Designing a Minibinder for a Rieske-like Protein

The surface covered by the starting binder is largely hydrophobic: one face of a short helix and neighbouring loops rich in aromatic side chains. It belongs to a Rieske-like [2Fe-2S] domain-containing protein from Trebouxiaceae. Every structure and binding outcome here is computed rather than measured.

Target sequence: MLYKSGDSYFCSAPNSTAYQFPLSDARVHLRGGKPAIEVPFDGTVYDLQSGKVLEWCPKNNPLRFVLGSLKAKATQEDLQVFPAEVEDGAILVKFG

Starting binder, 88 residues: GLRLIFDITDKKRGLSVTMEIDIVRKPGKLPVIFLRIVKIKNGEVVMNFVGSLPKSVAAEVDPDALEAAAREYREENGINVTVRRIEQ

Predicted structure:
């Protein structure tokens, strides 16, 4: 998945780590001036630069209470992210 | 029993994700809630997750509140979700 925040680009694996949901509908937002991405279905939030989990399946509504309860004891999994940069009008992603 | 089915689609990628929440009730027993998530890519099953809630947590789930939250969630987040309710 490719994301834009300000003038910067970010790339991640296509699916979330808790429930393997597509990230095509995910929204990028800023946390403390840093880009973050929220999984729409389960509410997990990742730091978009590092892929680290900022919030893991929060139980902030009745649906997410079910989803979070099932993952409460699971090992949290960071999102795989890839460096992205602009070169000669193209976006280059390094898969490493 | 009661089954809630959530269908999430991404037509451009040939992806569909189905989540089923199955609430099983027997007289004199605490409810049992199963979650199944099936991911299909280009017509093939690529993930099939199954889990169950602990009984104490399952007893706190209100199916009507859960269905309402799922429908509200679609509207609030603009995701392509269909929610169905099946009574058994």
């Amino acid at each position: 998945m490719l994301y834009k925040s300000g003038d910067s680009y970010f790339c991640s694996a296509p699916n979330s780590t808790a429930y393997q949901f597509p990230l095509s509908d995910a929204r990028v937002h800023l946390r403390g001036g840093k880009p973050a991405i929220e999984v729409p279905f389960d509410g997990t939030v990742y730091d978009l630069q590092s892929g680290k989990v900022l919030e893991w399946c929060p139980k902030n509504n009745p649906l997410r209470f079910v989803l979070g309860s099932l993952k409460a004891k699971a090992t949290q999994e960071d999102l795989q992210v890839f460096p992205a940069e602009v070169e000669d009008g193209a976006i280059l992603v390094k898969f490493g | 029993g009661l089954r809630l089915i959530f269908d999430i689609t991404d037509k451009k990628r040939g992806l569909s994700v189905t989540m089923e929440i199955d609430i099983v009730r027997k007289p004199g027993k605490l409810p049992v809630i199963f979650l199944r998530i099936v991911k299909i890519k280009n017509g093939e099953v690529v993930m099939n997750f199954v889990g169950s809630l602990p009984k104490s947590v399952a007893a706190e789930v209100d199916p009507d509140a859960l269905e309402a939250a799922a429908r509200e969630y679609r509207e609030e987040n603009g995701i392509n979700v269909t929610v169905r309710r099946i009574e058994q």

The binder's strands lie against target Tyr19, Phe21, Phe41 and Leu70, while its second and third helices cover target Pro62, Leu63, Phe65 and Val66. Mutations always refer to the binder. Each design is built on the running best, initially this starting sequence, and compared with it.

What does A70S do in the binder's third helix? Prediction: the effect is negative. Ala70 only grazes target Leu63, yet with serine the complex cannot be modelled reliably. A hydroxyl may suit this oily neighbourhood poorly, and serine favors helices less than alanine.

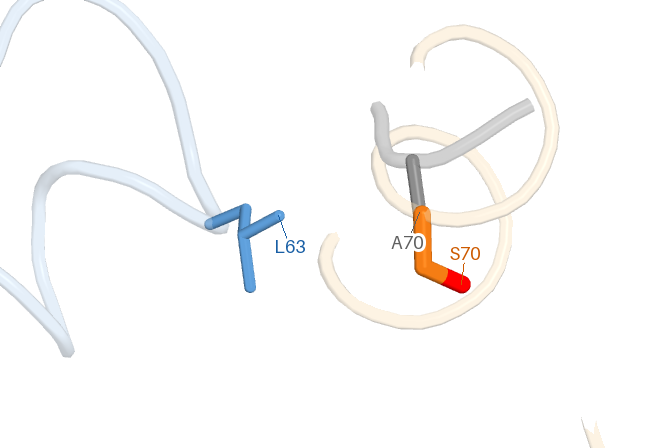
A70S near target Leu63, with the old side chain gray, the new one orange and the target blue. Here and below, any dashes link polar atoms that lie close in one sampled model; the text counts only contacts that most of the models share.

How does D10E fare in a binder loop? Prediction: it is expected to help. Asp10 has no lasting contact, whereas Glu10 rests against target Pro22 and hydrogen-bonds to target Ser24. The extra methylene plausibly supplies the reach. This becomes the running best.

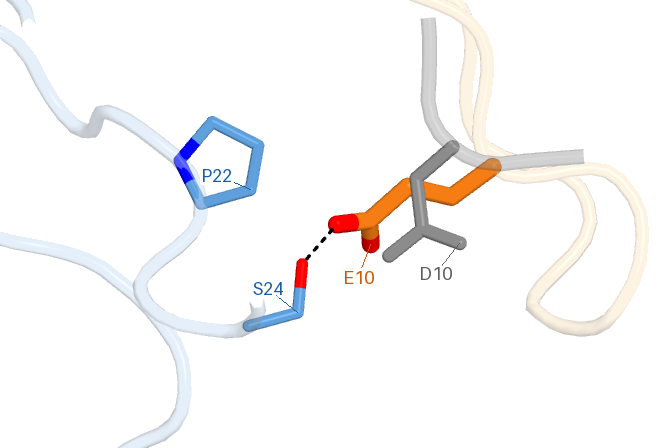
D10E with target Pro22 and Ser24.

What follows from G51W in the third strand? Prediction: the design is expected to be a much weaker binder. Gly51 just brushes target Leu70, and with tryptophan no dependable binding arrangement emerges. Perhaps the large ring is hard to accommodate in this version of the binder.

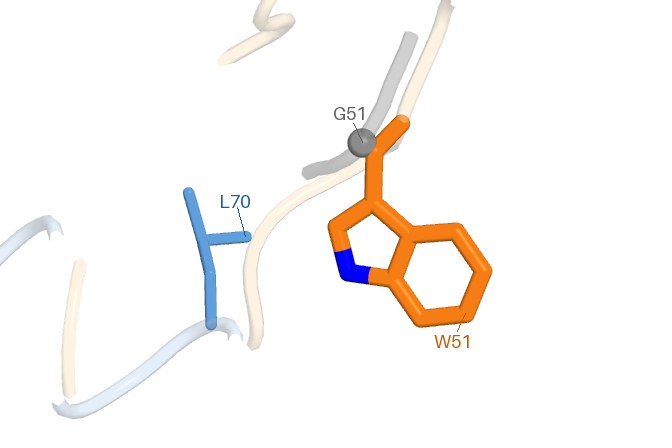
G51W laid onto the earlier pose, near target Leu70.

What about the loop mutation K12N? Prediction: it is expected to hurt badly. Lys12 has no steady partner on the target, yet the model can no longer place the binder with confidence. The contacts do not explain this.

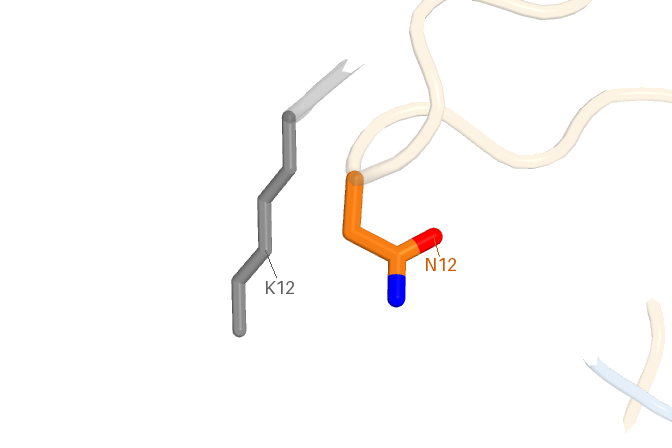
K12N laid onto the earlier pose, with no target residue close enough to draw.

How does E10R/A65G/Y73N perform, changing a loop and the third helix? Prediction: the effect is strongly negative, and the binder's placement becomes uncertain. Glu10 had engaged target Pro22 and Ser24, Ala65 had met Pro62, and Tyr73 had covered Pro40, Phe41 and Leu63. Charge reversal, a more flexible helix and a lost aromatic ring could each contribute.

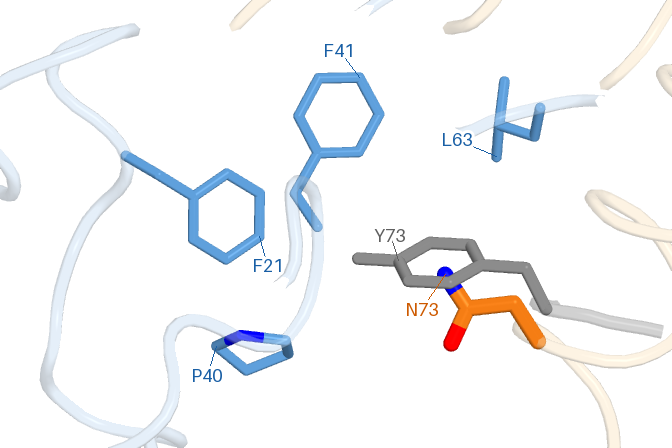
Y73N laid onto the earlier pose, with target Phe21, Pro40, Phe41 and Leu63.

What happens with L53V, in the loop after the third strand? Prediction: a weaker binder is expected. Leu53 nestles against target Val66, Ser69 and Leu70, but valine keeps only a glancing touch on Leu70. The binder shifts and loses contacts with target Phe21, Pro22 and Leu63. Valine is probably too short here.

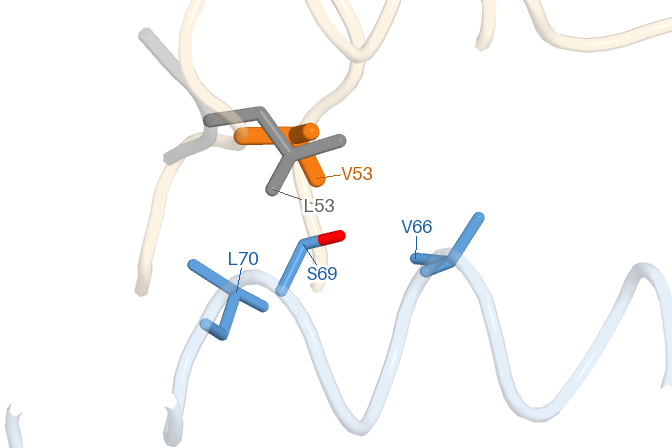
L53V with target Val66, Ser69 and Leu70.

And L4Q/I8A/K12N, near the binder's amino terminus? Prediction: this is expected to be a stronger binder. Position 4 has no steady contact before or after, Ala8 gives up isoleucine's contact with target Phe21, and Asn12 now skims target Pro22 and Ser24. The binder repositions: Glu10 leaves Pro22, while Ile5, Met19 and Ile37 reach target Leu2, Leu63 and Phe41 respectively. K12N alone was harmful, so context evidently matters, though no single mutation can take the credit. All three enter the running best.

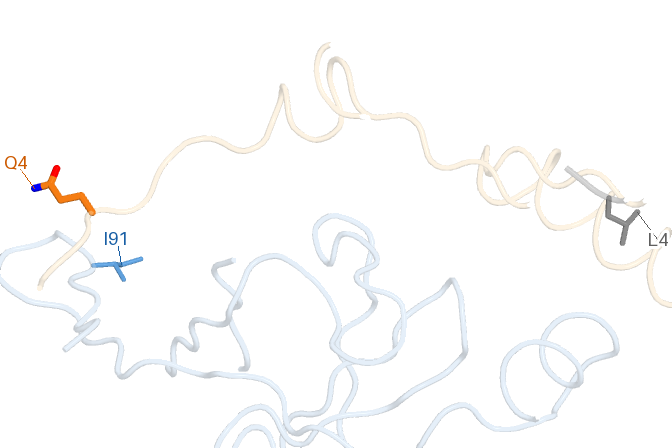
L4Q near target Ile91, with the old binder laid onto the new pose.

What does I37F do in the second strand? Prediction: the effect is about neutral, so Ile37 stays. Both side chains lie against target Tyr19 and Phe41, suggesting that either hydrophobic shape serves. New hydrogen bonds from binder Asn12 to target Asn15 and the Pro14 backbone bring no clear gain.

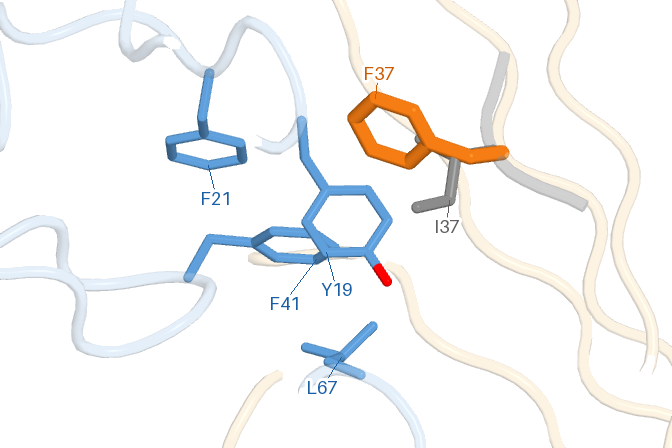
I37F with target Tyr19, Phe21, Phe41 and Leu67.

How does G1E fare at the tip of the chain? Prediction: little change is expected, and it is not kept. Gly1 has no steady contact, while Glu1 forms a main-chain hydrogen bond with target Gly6. A bond at a presumably mobile end may count for little.

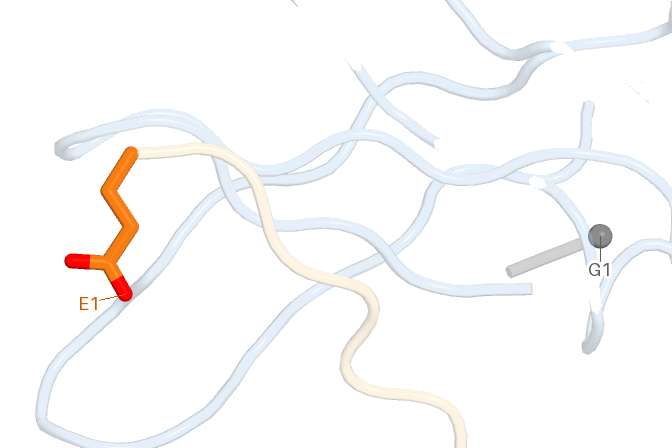
G1E with the old binder laid onto the new pose and no target residue close enough to draw.

What does G51W do on the present running best? Prediction: this time the effect is positive. Where glycine scarcely met target Leu70, tryptophan lies against both Leu70 and Tyr19, a natural setting for a broad aromatic ring. The binder shifts and Phe49 leaves Tyr19. Binder Gln4 and Phe6 form backbone hydrogen bonds with target Val93 and Ile91, and Ile5 moves to target Leu92. The preceding triple mutation may have allowed an arrangement with room for the ring. Trp51 is carried forward.

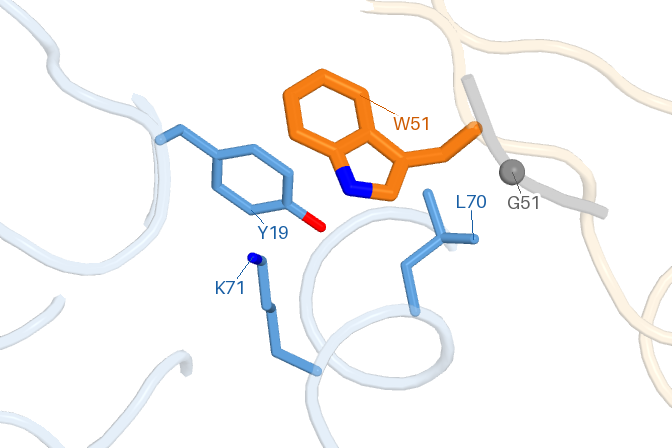
G51W with target Tyr19, Leu70 and Lys71.

What comes of K39E in the second strand? Prediction: it is expected to hurt greatly. Lys39 leans on target Gln20 and hydrogen-bonds to its backbone and to target Asn15. Glutamate loses all this and merely brushes target Pro62. Lysine can donate a hydrogen bond to a carbonyl and a carboxylate cannot, which likely explains the loss.

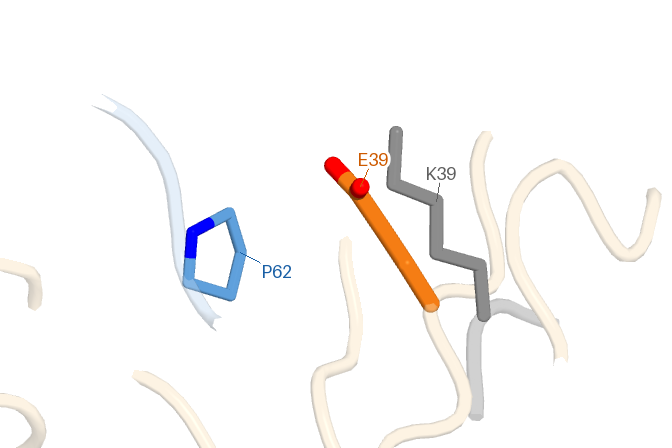
K39E near target Pro62, with the old binder laid onto the new pose.

What about E60F in the second helix? Prediction: the effect is negative. Glu60 rests against target Phe65, presumably through its methylenes, while phenylalanine hardly reaches it. Despite new contacts elsewhere, the binder loses its links to target Ile91, Leu92 and Ser24. An aromatic neighbour does not guarantee stacking.

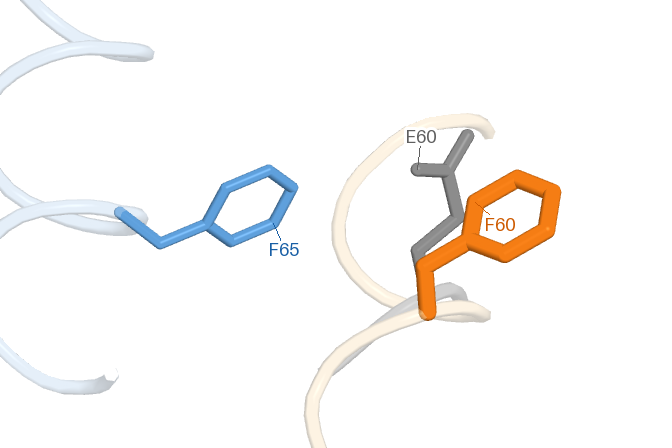
E60F with target Phe65.

How does the loop respond to E10L? Prediction: a much weaker binder is expected. Glu10 by now has no steady target contact, and leucine gains none. Yet the binder shifts and comes away from the target's Ile91–Val93 strand. The effect seems indirect, perhaps through the loop's shape.

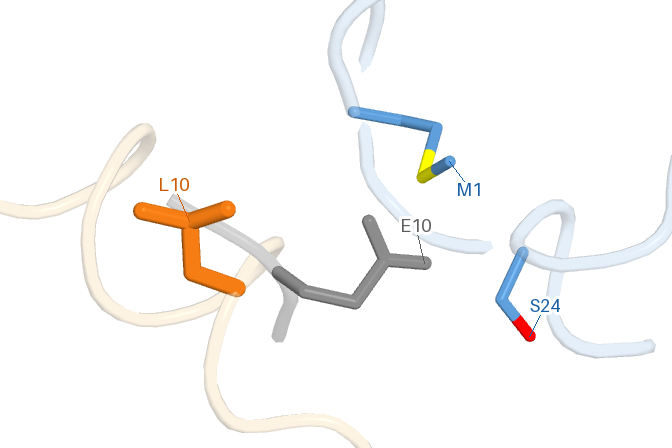
E10L with target Met1 and Ser24.

What does F6L/K11P do, in the first helix and the following loop? Prediction: the pair is expected to help. Leu6 gives up phenylalanine's contacts with target Val93 and Phe95 and its backbone bond to Ile91. Lys11 only grazed target Met1, whereas Pro11 sits against Met1 and Pro14, and binder Asn12 gains a hydrogen bond to the Pro14 backbone. Proline may stiffen the loop usefully, but the two mutations cannot be judged separately. Both join the running best.

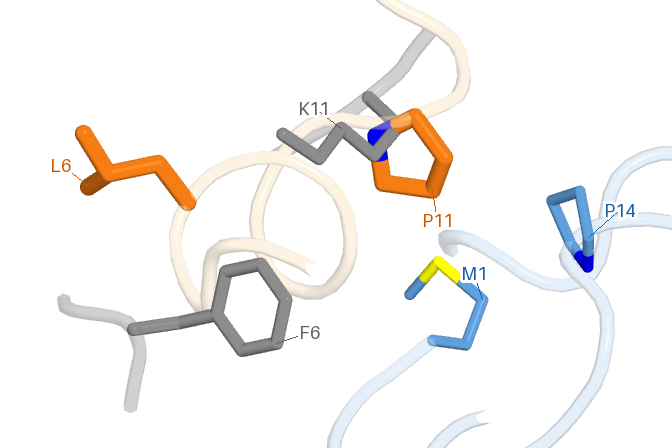
F6L/K11P with target Met1 and Pro14, the old binder laid onto the new pose.

What follows from I5Y in the first helix? Prediction: essentially no change, so Ile5 remains. Either residue contacts target Leu92, and the larger ring finds no additional partner.

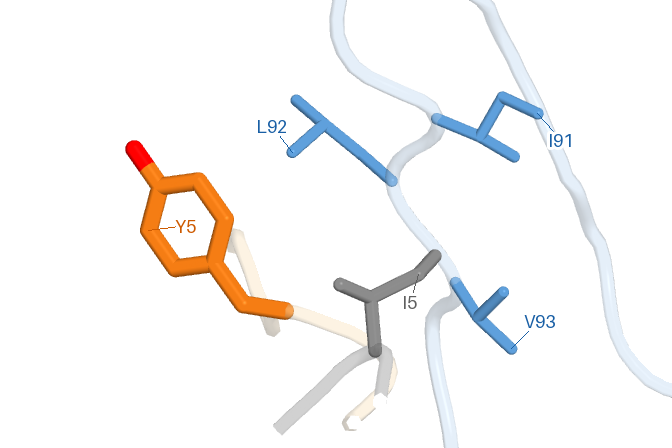
I5Y with target Ile91, Leu92 and Val93.

And L53W/N77D, in a loop and the third helix? Prediction: the effect is strongly negative, with no trustworthy model of the complex. Leu53 had fitted against target Ser69 and Leu70, while Asn77 had no steady contact. Tryptophan may crowd the target helix, although the new charge could also be responsible.

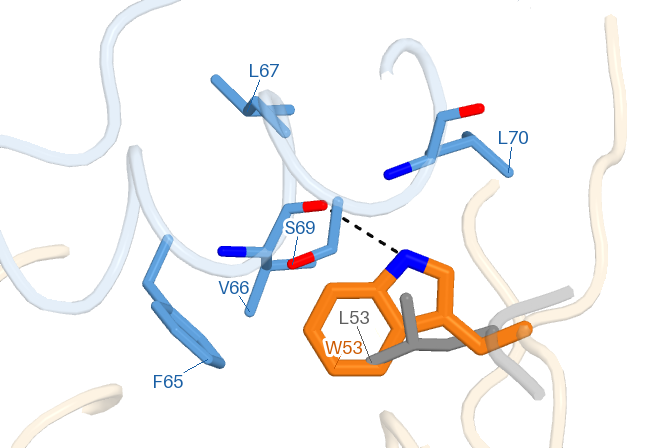
L53W with target Phe65, Val66, Leu67, Ser69 and Leu70.

The best design overall carries L4Q/F6L/I8A/D10E/K11P/K12N/G51W. It is predicted to bind far better than the start, and its interface is modelled with confidence.

Final binder: GLRQILDATEPNRGLSVTMEIDIVRKPGKLPVIFLRIVKIKNGEVVMNFVWSLPKSVAAEVDPDALEAAAREYREENGINVTVRRIEQ

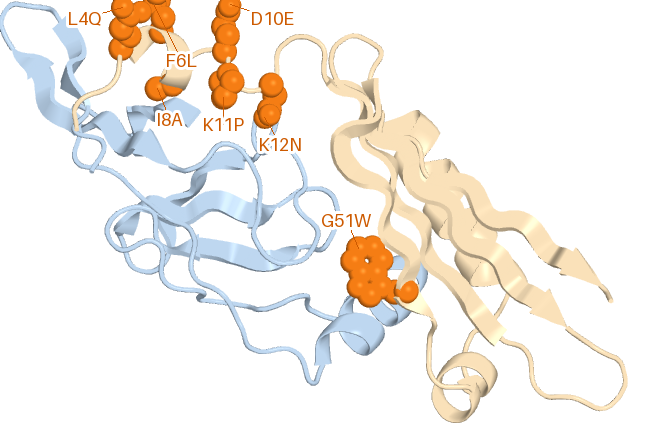
The final complex, with the target pale blue, the binder pale orange and side chains that differ from the start as orange spheres.

What does this target want? The predictions favor a broad hydrophobic face. Binder Leu35 and Trp51 cover target Tyr19 and Leu70, with tryptophan helping only after the amino-terminal changes. Position 37 takes isoleucine or phenylalanine against target Tyr19 and Phe41, and position 53 favors leucine beside the target helix. Binder Val57, Glu60 and Val61 meet target Phe65, while Ala65, Leu66, Ala69 and Tyr73 together cover target Pro62, Leu63, Val66 and Phe41.

At the edge, the predictions favor the hydrogen-bond donor Lys39 facing the target's Gln20 backbone, and a loop of Glu10, Pro11 and Asn12, the last two engaging target Met1, Pro14 and Ser24. They disfavor glutamate at binder position 39, leucine at 10, valine at 53, phenylalanine at 60 and serine at 70. They also caution against treating a residue without steady contacts as free to change.